An aspartate sits in a loop of this DUF1735 domain-containing protein from Bacteroidota, its negative charge followed directly by the greasier side chains of a tyrosine and a valine. That protein is our target, and the binder is a nanobody of 117 residues. Every structure and every shift in binding described here is a computational prediction, unconfirmed by experiment.

Target: MAITLWSACKKDYPVDEDGLLITSRTECYVSNFELLGTDYVTVRTKAAVIDTLAQTIRVEVFNGTDLKNLYPQFSLITDAKLDPKIVGKVDFSNLASPKVWTVVSGNRQVRKPYTVYITVQPR

Starting nanobody: QLQLVESGGGLVQAGGSLRLSCTASGSADYMGWFRQGPGKEREFVASIRVSDGIAYYVDSVKGRFTISRDNAKNTLYLQMNSLKSEDTAVYYCAAYSFSGGFRTRHWGKGTRVTVSS

Structure prediction before any mutation:
């Protein structure tokens, strides 16, 4: 009989509470952080500085950025996920209270919080 | 001054297709399309990051519209398929320049798209 593009070998993999595959990977880090305005154009003046030892992300944004209406985007190591999930826009206007997202490894056993610091470009 | 010239608008039947073009007079870091329907605010349609071609779309056009760019011609395209009456609007090209440490947005004068039923 015809064999579909999807192999019959793929079934019954364990999934987590979000329906994502649980793998054997233990790596747990952010590889990139983007920050978009409501026009889906970056508000970063340059690439985010990510420190995987300190678990920090430092982002400089343009003067005049509307900090209340931003779309953060995390790029994570393979099979990792973000907790909490990002749903819609995020308000970064309280610069004195940095936001934290936790990266959860592919095996769901390693959890590393990342603190996001926003600065506004100097004039 | 960065200048943007749109073309390709017109009258089309529902279910039809149009391709919009926008030629920029200088370099941009992002380009995109916005639209303004009768009595409505200008709304985001699609954008593209010039450096690597990553595109973003408003949900109402996903799967129907494709943004693309010819880097050599500095020309932005919007391929619009399966057009609906709700797509009727003036479509504006936008370009973003980050030179001098400022995030500057430039608009074209727009091209009209009318979708008839």
């Amino acid at each position: 009989m015809a064999i579909t593009l999807w192999s019959a070998c793929k079934k019954d993999y364990p999934v987590d509470e979000d329906g994502l595959l649980i793998t054997s990977r233990t790596e747990c880090y952010v590889s990139n952080f983007e920050l978009l305005g409501t026009d889906y154009v970056t508000v970063r003046t340059k690439a985010a500085v990510i420190d995987t030892l300190a678990q920090t992300i430092r982002v400089e944004v343009f003067n005049g950025t509307d900090l209340k209406n931003l779309y953060p985007q995390f790029s994570l190591i393979t099979d990792a996920k973000l907790d909490p999930k990002i749903v819609g826009k995020v308000d970064f206007s309280n610069l004195a209270s940095p936001k934290v997202w936790t990266v959860v490894s592919g095996n769901r056993q390693v959890r590393k919080p990342y603190t996001v610091y926003i600065t506004v470009q100097p004039r | 001054q960065l200048q943007l010239v749109e073309s390709g608008g017109g009258l089309v039947q529902a279910g039809g297709s149009l391709r919009l073009s926008c030629t920029a007079s200088g370099s941009a870091d992002y380009m995109g399309w916005f639209r303004q329907g009768p009595g409505k605010e200008r709304e985001f349609v699609a954008s593209i990051r010039v450096s690597d071609g990553i595109a973003y779309y408003v949900d109402s056009v996903k799967g129907r519209f494709t943004i693309s760019r010819d880097n050599a011609k500095n020309t932005l395209y919007l391929q619009m398929n399966s057009l609906k009456s709700e797509d009727t609007a003036v479509y504006y090209c936008a370009a973003y320049s980050f030179s001098g440490g400022f995030r500057t947005r430039h608009w074209g004068k727009g091209t009209r798209v009318t979708v008839s039923s």

Residues are numbered sequentially along each chain, without an antibody numbering scheme. The aspartate is target Asp39. In the starting model, it takes a hydrogen bond from binder Tyr96 and a salt bridge from binder Arg103, both in CDR3, the third binding loop. Binder Phe44 and Tyr56 rest against target Tyr40, while binder Tyr30 and Phe98 cover target Val41 and Thr42.

All mutations are in the binder. Each design is built on the incumbent, the best design so far, and compared with it.

## Design 1: Phe102

Phe102→Lys is predicted to boost binding. Both side chains only graze target Phe62, but elsewhere in CDR3, binder Arg105 gains a salt bridge to target Asp39. The benefit may therefore be indirect, coming from how the loop settles. Lys102 is carried forward.

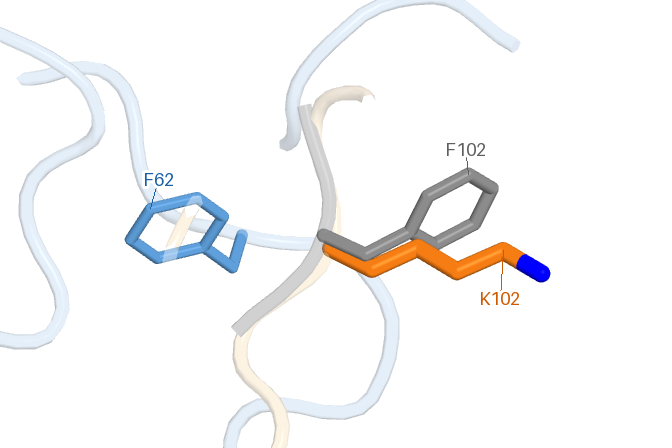
Phe102→Lys beside target Phe62, with the old side chain in gray, the new one in orange and the target in blue. Dashes in these pictures mark polar contacts in a single prediction; some don't hold up in repeat predictions, and the text doesn't count them.

## Design 2: Gly101

Gly101→Tyr leaves predicted binding about the same. The hydrogen bond to target Gln121 survives, as it uses the binder's backbone, and the ring adds no contact. Binder Arg103 loses its links to target Asp39 and Val41, at surprisingly little cost. The incumbent keeps glycine.

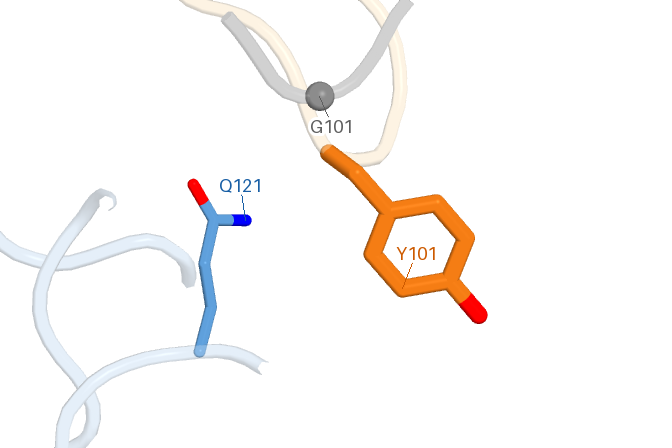
Gly101→Tyr next to target Gln121.

## Design 3: Tyr30, Tyr56 and Arg105

With Tyr30→Thr + Tyr56→Ile + Arg105→His, the modelled interaction gets much weaker. In the incumbent, Tyr30 covers target Val41 and Thr42, Tyr56 lies against target Leu36 and Tyr40, and Arg105 pairs with target Asp39. The variant cannot be placed reliably on the target. Smaller side chains and lost charge are plausible causes, but their effects cannot be separated.

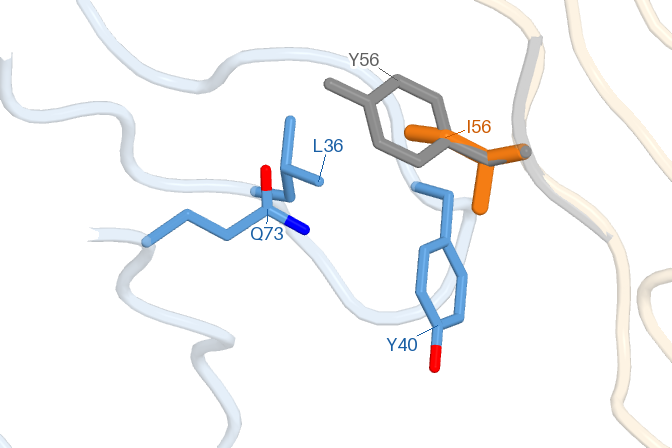
Tyr56→Ile near target Leu36, Tyr40 and Gln73, with the variant laid onto the incumbent's pose.

## Design 4: Phe98

Phe98→Leu comes out ahead in the prediction. The phenylalanine touches target Val41, Thr42 and Phe62, whereas leucine reaches only Phe62. Leucine is still a suitably hydrophobic partner for that ring, but the reduced contact does not explain the gain. This design becomes the incumbent.

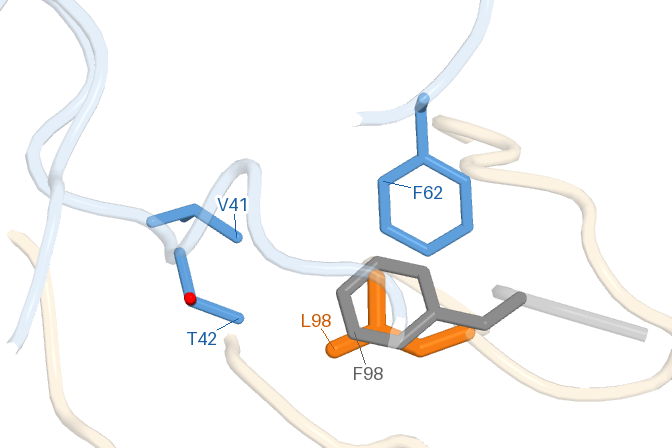
Phe98→Leu with target Val41, Thr42 and Phe62.

## Design 5: Asp29

The Asp29→Arg design is predicted to bind far more weakly. Asp29, in CDR1, has no lasting contact with the target, yet reversing its charge with arginine leaves the binder without a dependable pose. The contacts offer no explanation, and the mutation is dropped.

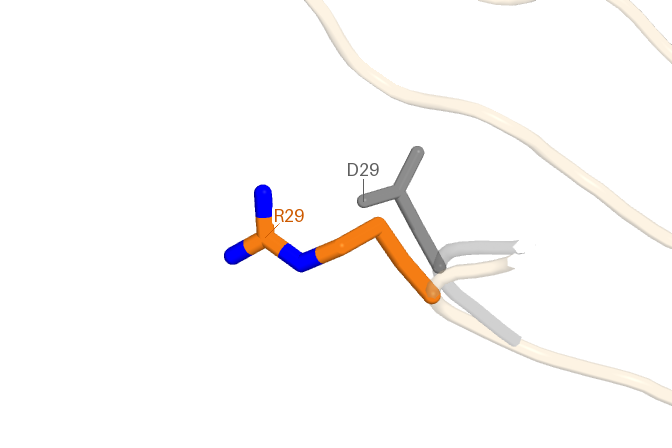
Asp29→Arg, with no target residue close enough to be drawn.

## Design 6: Arg49, Tyr56 and Arg103

Arg49→His + Tyr56→Phe + Arg103→Gly falls far behind in the prediction. Arg49 had formed a salt bridge with target Glu34. Arg103 had paired with target Asp39, hydrogen-bonded to the backbone of Val41 and Thr42, and leaned on Val41, Val43 and Phe62. Glycine has no side chain for that work, while position 56 loses only a hydroxyl. The arginines are the likelier culprits, though the new pose is too uncertain to tell.

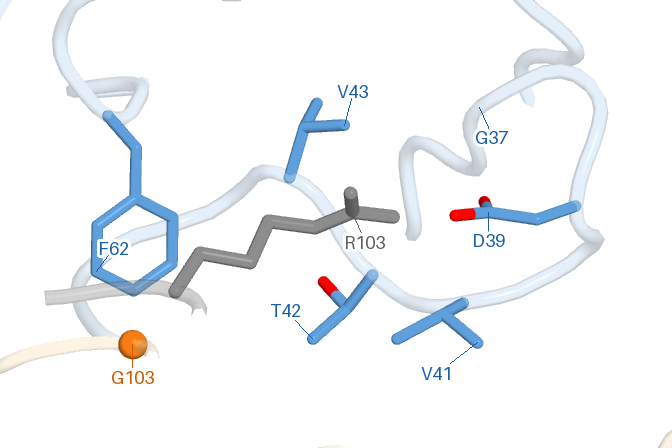
Arg103→Gly among target Asp39, Val41, Thr42, Val43 and Phe62, with the variant laid onto the incumbent's pose.

## Design 7: Gly101, Lys102 and Arg103

Gly101→Thr + Lys102→Glu + Arg103→Tyr is predicted to diminish binding sharply. This stretch of CDR3 normally reaches from target Gln121 past Phe62 to Asp39, and the variant finds no convincing position. Removing positive charges and adding a negative one probably suits the aspartate poorly, and threonine may also restrict the loop.

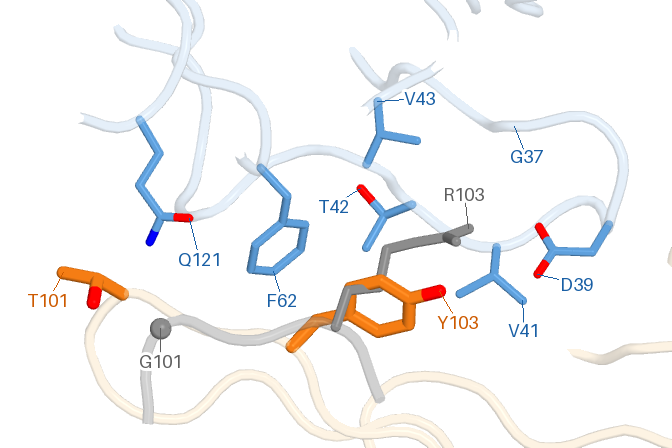
Arg103→Tyr and Gly101→Thr with target Asp39, Val41, Thr42, Phe62 and Gln121.

## Design 8: Tyr56, Tyr96 and Arg103

The modelled interaction becomes much weaker with Tyr56→Val + Tyr96→Val + Arg103→Phe. The binder adopts a different pose, in which Val56 keeps target Tyr40 but loses Leu36, and Val96 keeps target Val41 but loses Asp39. Phe103 lies along target Thr42, Arg44, Thr45 and Lys46, making a backbone-to-backbone hydrogen bond with Thr45. None of the new side chains can donate a hydrogen bond to the aspartate, which may account for the shift.

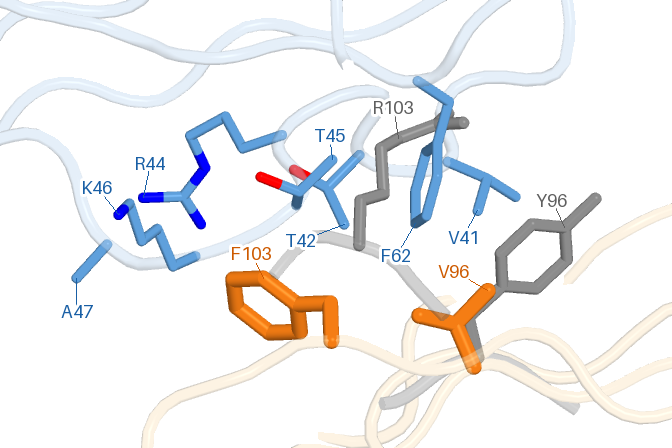
Arg103→Phe and Tyr96→Val near target Val41, Thr42, Arg44, Thr45 and Lys46, with the old binder laid onto the new pose.

## Design 9: Asp29, Ser97 and Leu98

With Asp29→Lys + Ser97→Thr + Leu98→Phe, the nanobody is predicted to bind more tightly. Positions 29 and 97 make no persistent target contact before or after. The restored Phe98 touches target Thr42 as well as Phe62, and binder Tyr56 now reaches target Gln73.

No single mutation can take the credit, especially as leucine beat phenylalanine in design 4. Lysine's acceptance at 29 does suggest that positive charge alone was not the trouble in design 5. All three mutations join Lys102 in the incumbent.

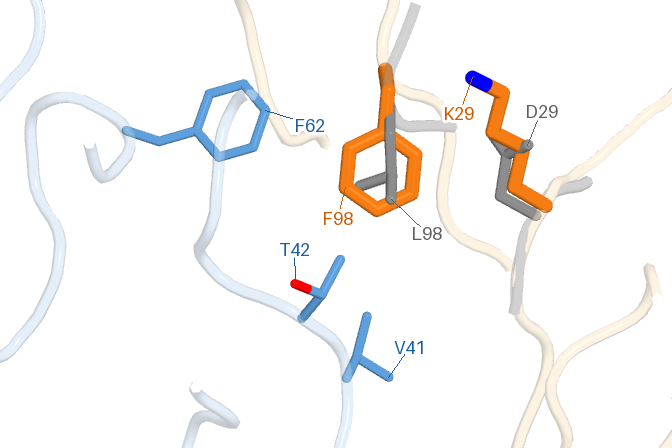
Leu98→Phe and Asp29→Lys, shown with target Val41, Thr42 and Phe62.

## Design 10: Arg103

Arg103→Tyr comes out far behind in the prediction. With nothing else changed, the binder no longer has a trustworthy pose. Arginine seems to fit this spot because its charged tip serves both target Asp39 and the backbone of Val41 and Thr42, while its long side chain lies against Val41, Val43 and Phe62. Tyrosine offers bulk, but no charge and fewer hydrogen-bond donors.

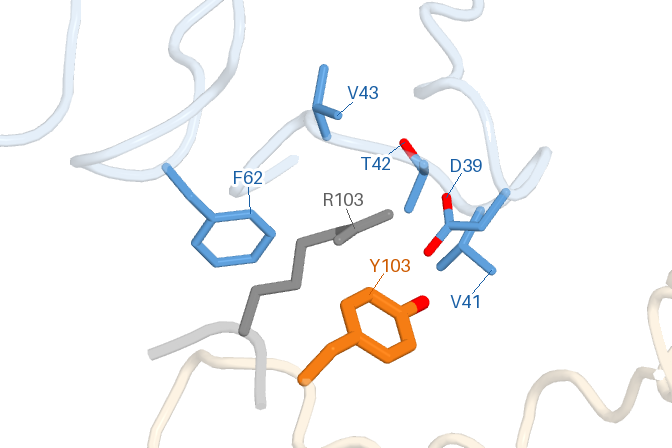
Arg103→Tyr among target Asp39, Val41, Thr42, Val43 and Phe62.

## Design 11: Tyr30, Ser47 and Tyr56

Tyr30→Arg + Ser47→Asn + Tyr56→Trp is predicted to diminish binding greatly. Arg30 keeps target Val41 and bonds to the Tyr40 backbone, but gives up Thr42. Ser47 had hydrogen-bonded to the target backbone at Asp39 and Tyr40, and Asn47 retains only the former. Trp56 holds target Tyr40 without Leu36 or Gln73.

In CDR3, Phe98 loses target Thr42, and Arg103 loses its bonds to target Asp39 and Val41. The new side chains may keep the whole face from seating properly.

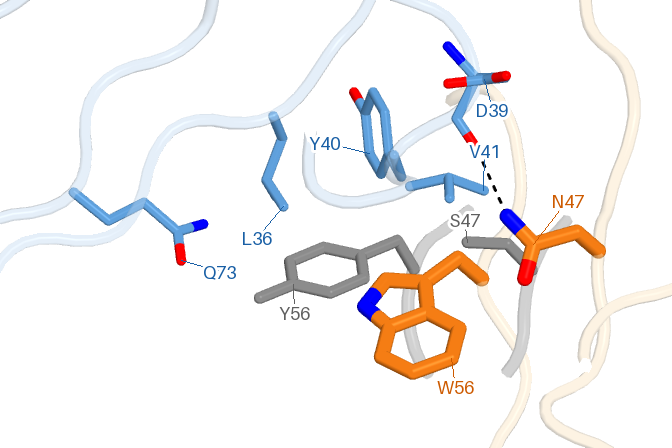
Tyr56→Trp and Ser47→Asn with target Leu36, Asp39, Tyr40, Val41 and Gln73.

## Design 12: Phe98

Phe98→Gln makes the modelled interaction much weaker. Glutamine stays against target Phe62 and trades Thr42 for a hydrogen bond to the Thr45 backbone. Meanwhile binder Ser47, Tyr56 and Arg103 lose links to target Tyr40, Gln73 and Asp39, respectively. A polar group here may draw the binder out of register.

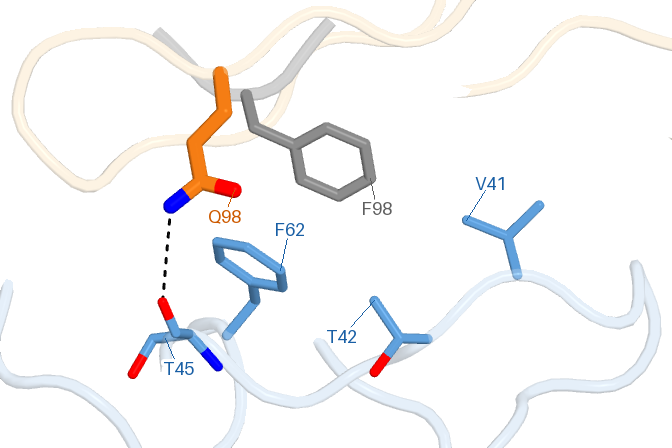
Phe98→Gln near target Val41, Thr42, Thr45 and Phe62.

## Design 13: Tyr30, Tyr56 and Arg103

The Tyr30→His + Tyr56→Ser + Arg103→Asp design is predicted to bind far more weakly. Its placement is unresolved, so only the old contacts can guide us. Smaller polar residues replace the rings covering target Val41 and Tyr40, and an acid at 103 would be expected to repel target Asp39. Any of these could contribute.

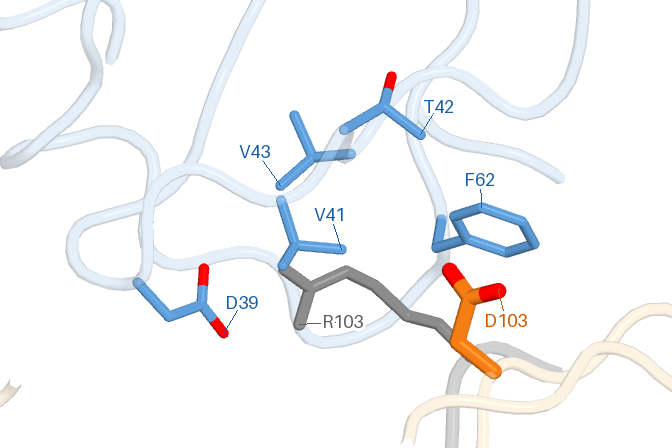
Arg103→Asp among target Asp39, Val41, Thr42, Val43 and Phe62, with the variant laid onto the incumbent's pose.

## Design 14: Tyr96

Predicted binding drops steeply with Tyr96→Asp. The tyrosine hydrogen-bonds to target Asp39 and rests against it and Val41. Its replacement puts a negative charge beside that aspartate, where repulsion is likely. Binder Ser47 also loses its bond to target Tyr40, and binder Arg103 its bonds to target Asp39 and Val41.

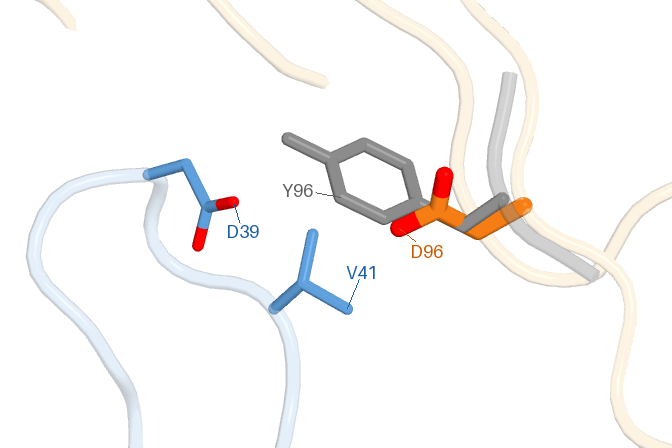
Tyr96→Asp beside target Asp39 and Val41.

## Design 15: Tyr96 again

Tyr96→Met lands far behind the incumbent in the prediction. Methionine keeps target Val41 but leaves Asp39, and binder Ser47, Tyr56 and Arg103 lose links to target Tyr40, Gln73 and Asp39. Since methionine is neutral, avoiding repulsion is evidently not enough. The position appears to need tyrosine's hydroxyl, its ring, or both.

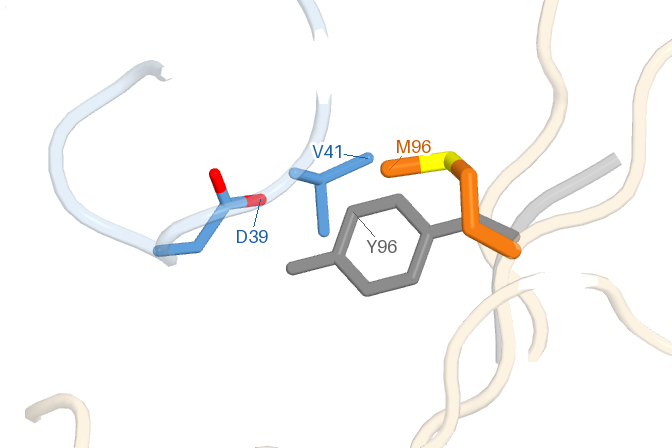
Tyr96→Met beside target Asp39 and Val41.

## Design 16: Tyr56

Tyr56→Asp comes out roughly level in the prediction. Aspartate still touches target Tyr40 but gives up Leu36 and Gln73, and binder Ser47 loses its bond to the Tyr40 backbone. These contacts seem dispensable, which hints that the other mutations mattered more in earlier combinations involving position 56. The incumbent keeps tyrosine.

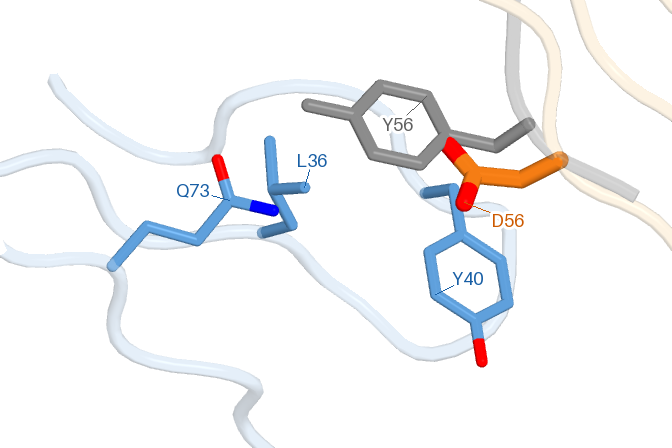
Tyr56→Asp with target Leu36, Tyr40 and Gln73.

## Design 17: Tyr30

Tyr30→Leu is predicted to diminish binding severely. The tyrosine lies over target Val41 and Thr42, and with leucine no clear binding pose emerges. Hydrophobicity alone seems insufficient here, and the reach or flat shape of tyrosine may be what counts.

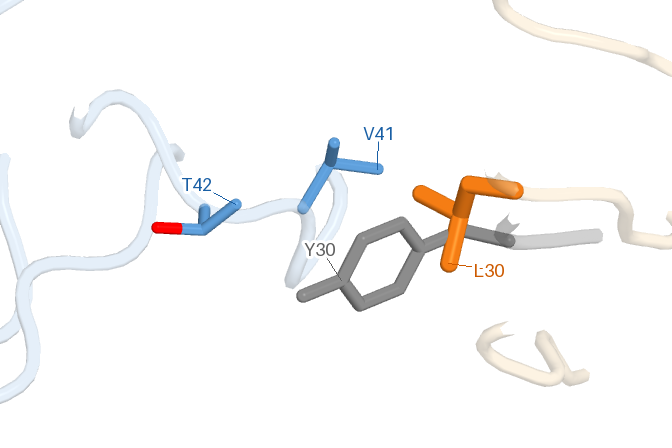
Tyr30→Leu near target Val41 and Thr42.

## Design 18: Phe98

With Phe98→Tyr, the modelled interaction gets weaker. The ring stays on target Phe62 but leaves Thr42, and binder Ser47, Tyr56 and Arg103 lose the same links as in design 12. Only a hydroxyl has been added, which supports the idea that this position prefers a nonpolar side chain.

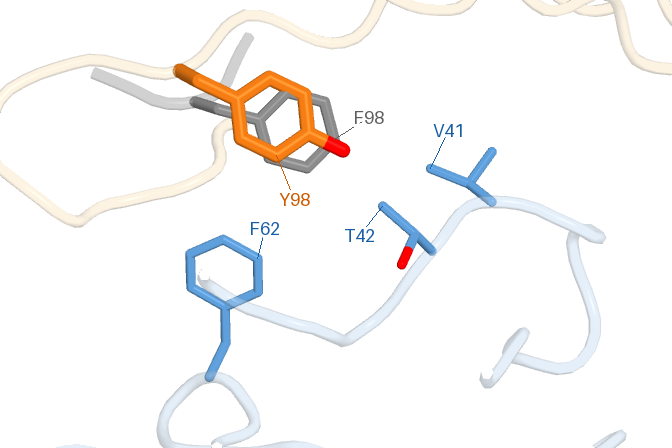
Phe98→Tyr with target Val41, Thr42 and Phe62.

## Design 19: Gly101

The Gly101→Phe design is predicted to bind more weakly. The backbone hydrogen bond to target Gln121 disappears, and the new residue only brushes Gln121 and Phe62. Tyrosine kept that bond and held level, so the lost bond is a likelier cause than size alone.

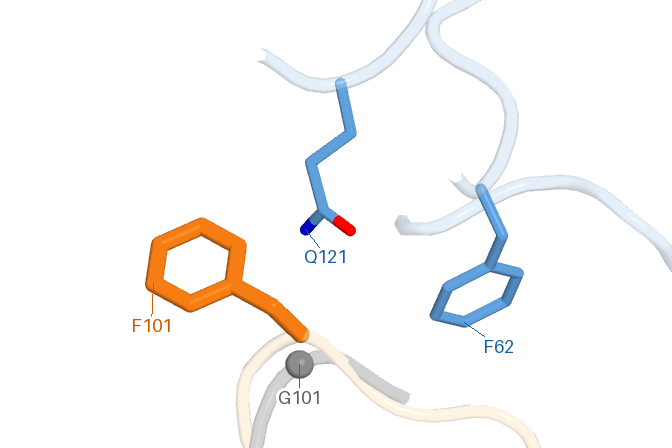
Gly101→Phe near target Phe62 and Gln121.

## The best design

Design 9 is the best overall, far ahead of the start in the prediction, with an interface modelled at moderate confidence. It differs from the start by Asp29→Lys + Ser97→Thr + Phe102→Lys, position 98 having returned to phenylalanine. None of these residues makes a firm target contact, so any benefit is presumably indirect.

Final nanobody: QLQLVESGGGLVQAGGSLRLSCTASGSAKYMGWFRQGPGKEREFVASIRVSDGIAYYVDSVKGRFTISRDNAKNTLYLQMNSLKSEDTAVYYCAAYTFSGGKRTRHWGKGTRVTVSS

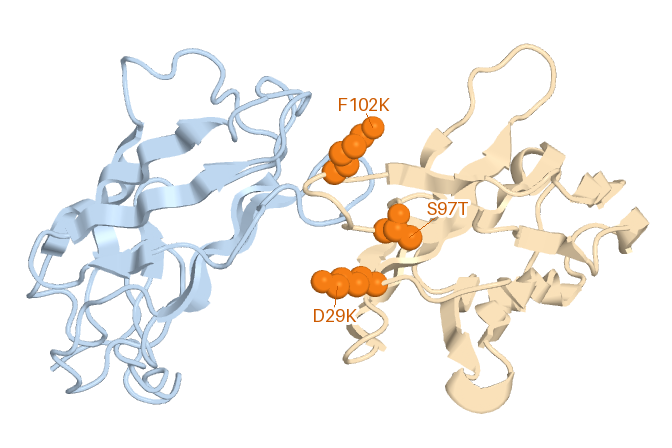
The final complex, with the target in pale blue, the binder in pale orange and the side chains that differ from the start as orange spheres.

## What this target wants

The predictions favor a binder that surrounds target Asp39 with positive charge and hydrogen-bond donors while covering the hydrophobic surface beside it. Single mutations point most clearly to binder Arg103, which engages the aspartate and the neighboring backbone, Tyr96, which spans target Asp39 and Val41, and Tyr30, which lies over target Val41 and Thr42. Position 98 does best with nonpolar phenylalanine or leucine against target Phe62.

Binder Phe44, Ser47 and Arg105 complete the contacts around target Asp39 and Tyr40, though none is tested alone. Position 56 tolerates aspartate, and position 101 tolerates tyrosine, which preserves the backbone bond to target Gln121.

The predictions argue against replacing Arg103, Tyr96 or Tyr30, putting a polar group at 98, or placing an acid beside target Asp39. They also disfavor phenylalanine at 101 and arginine at 29, even though lysine at 29 is part of the best design.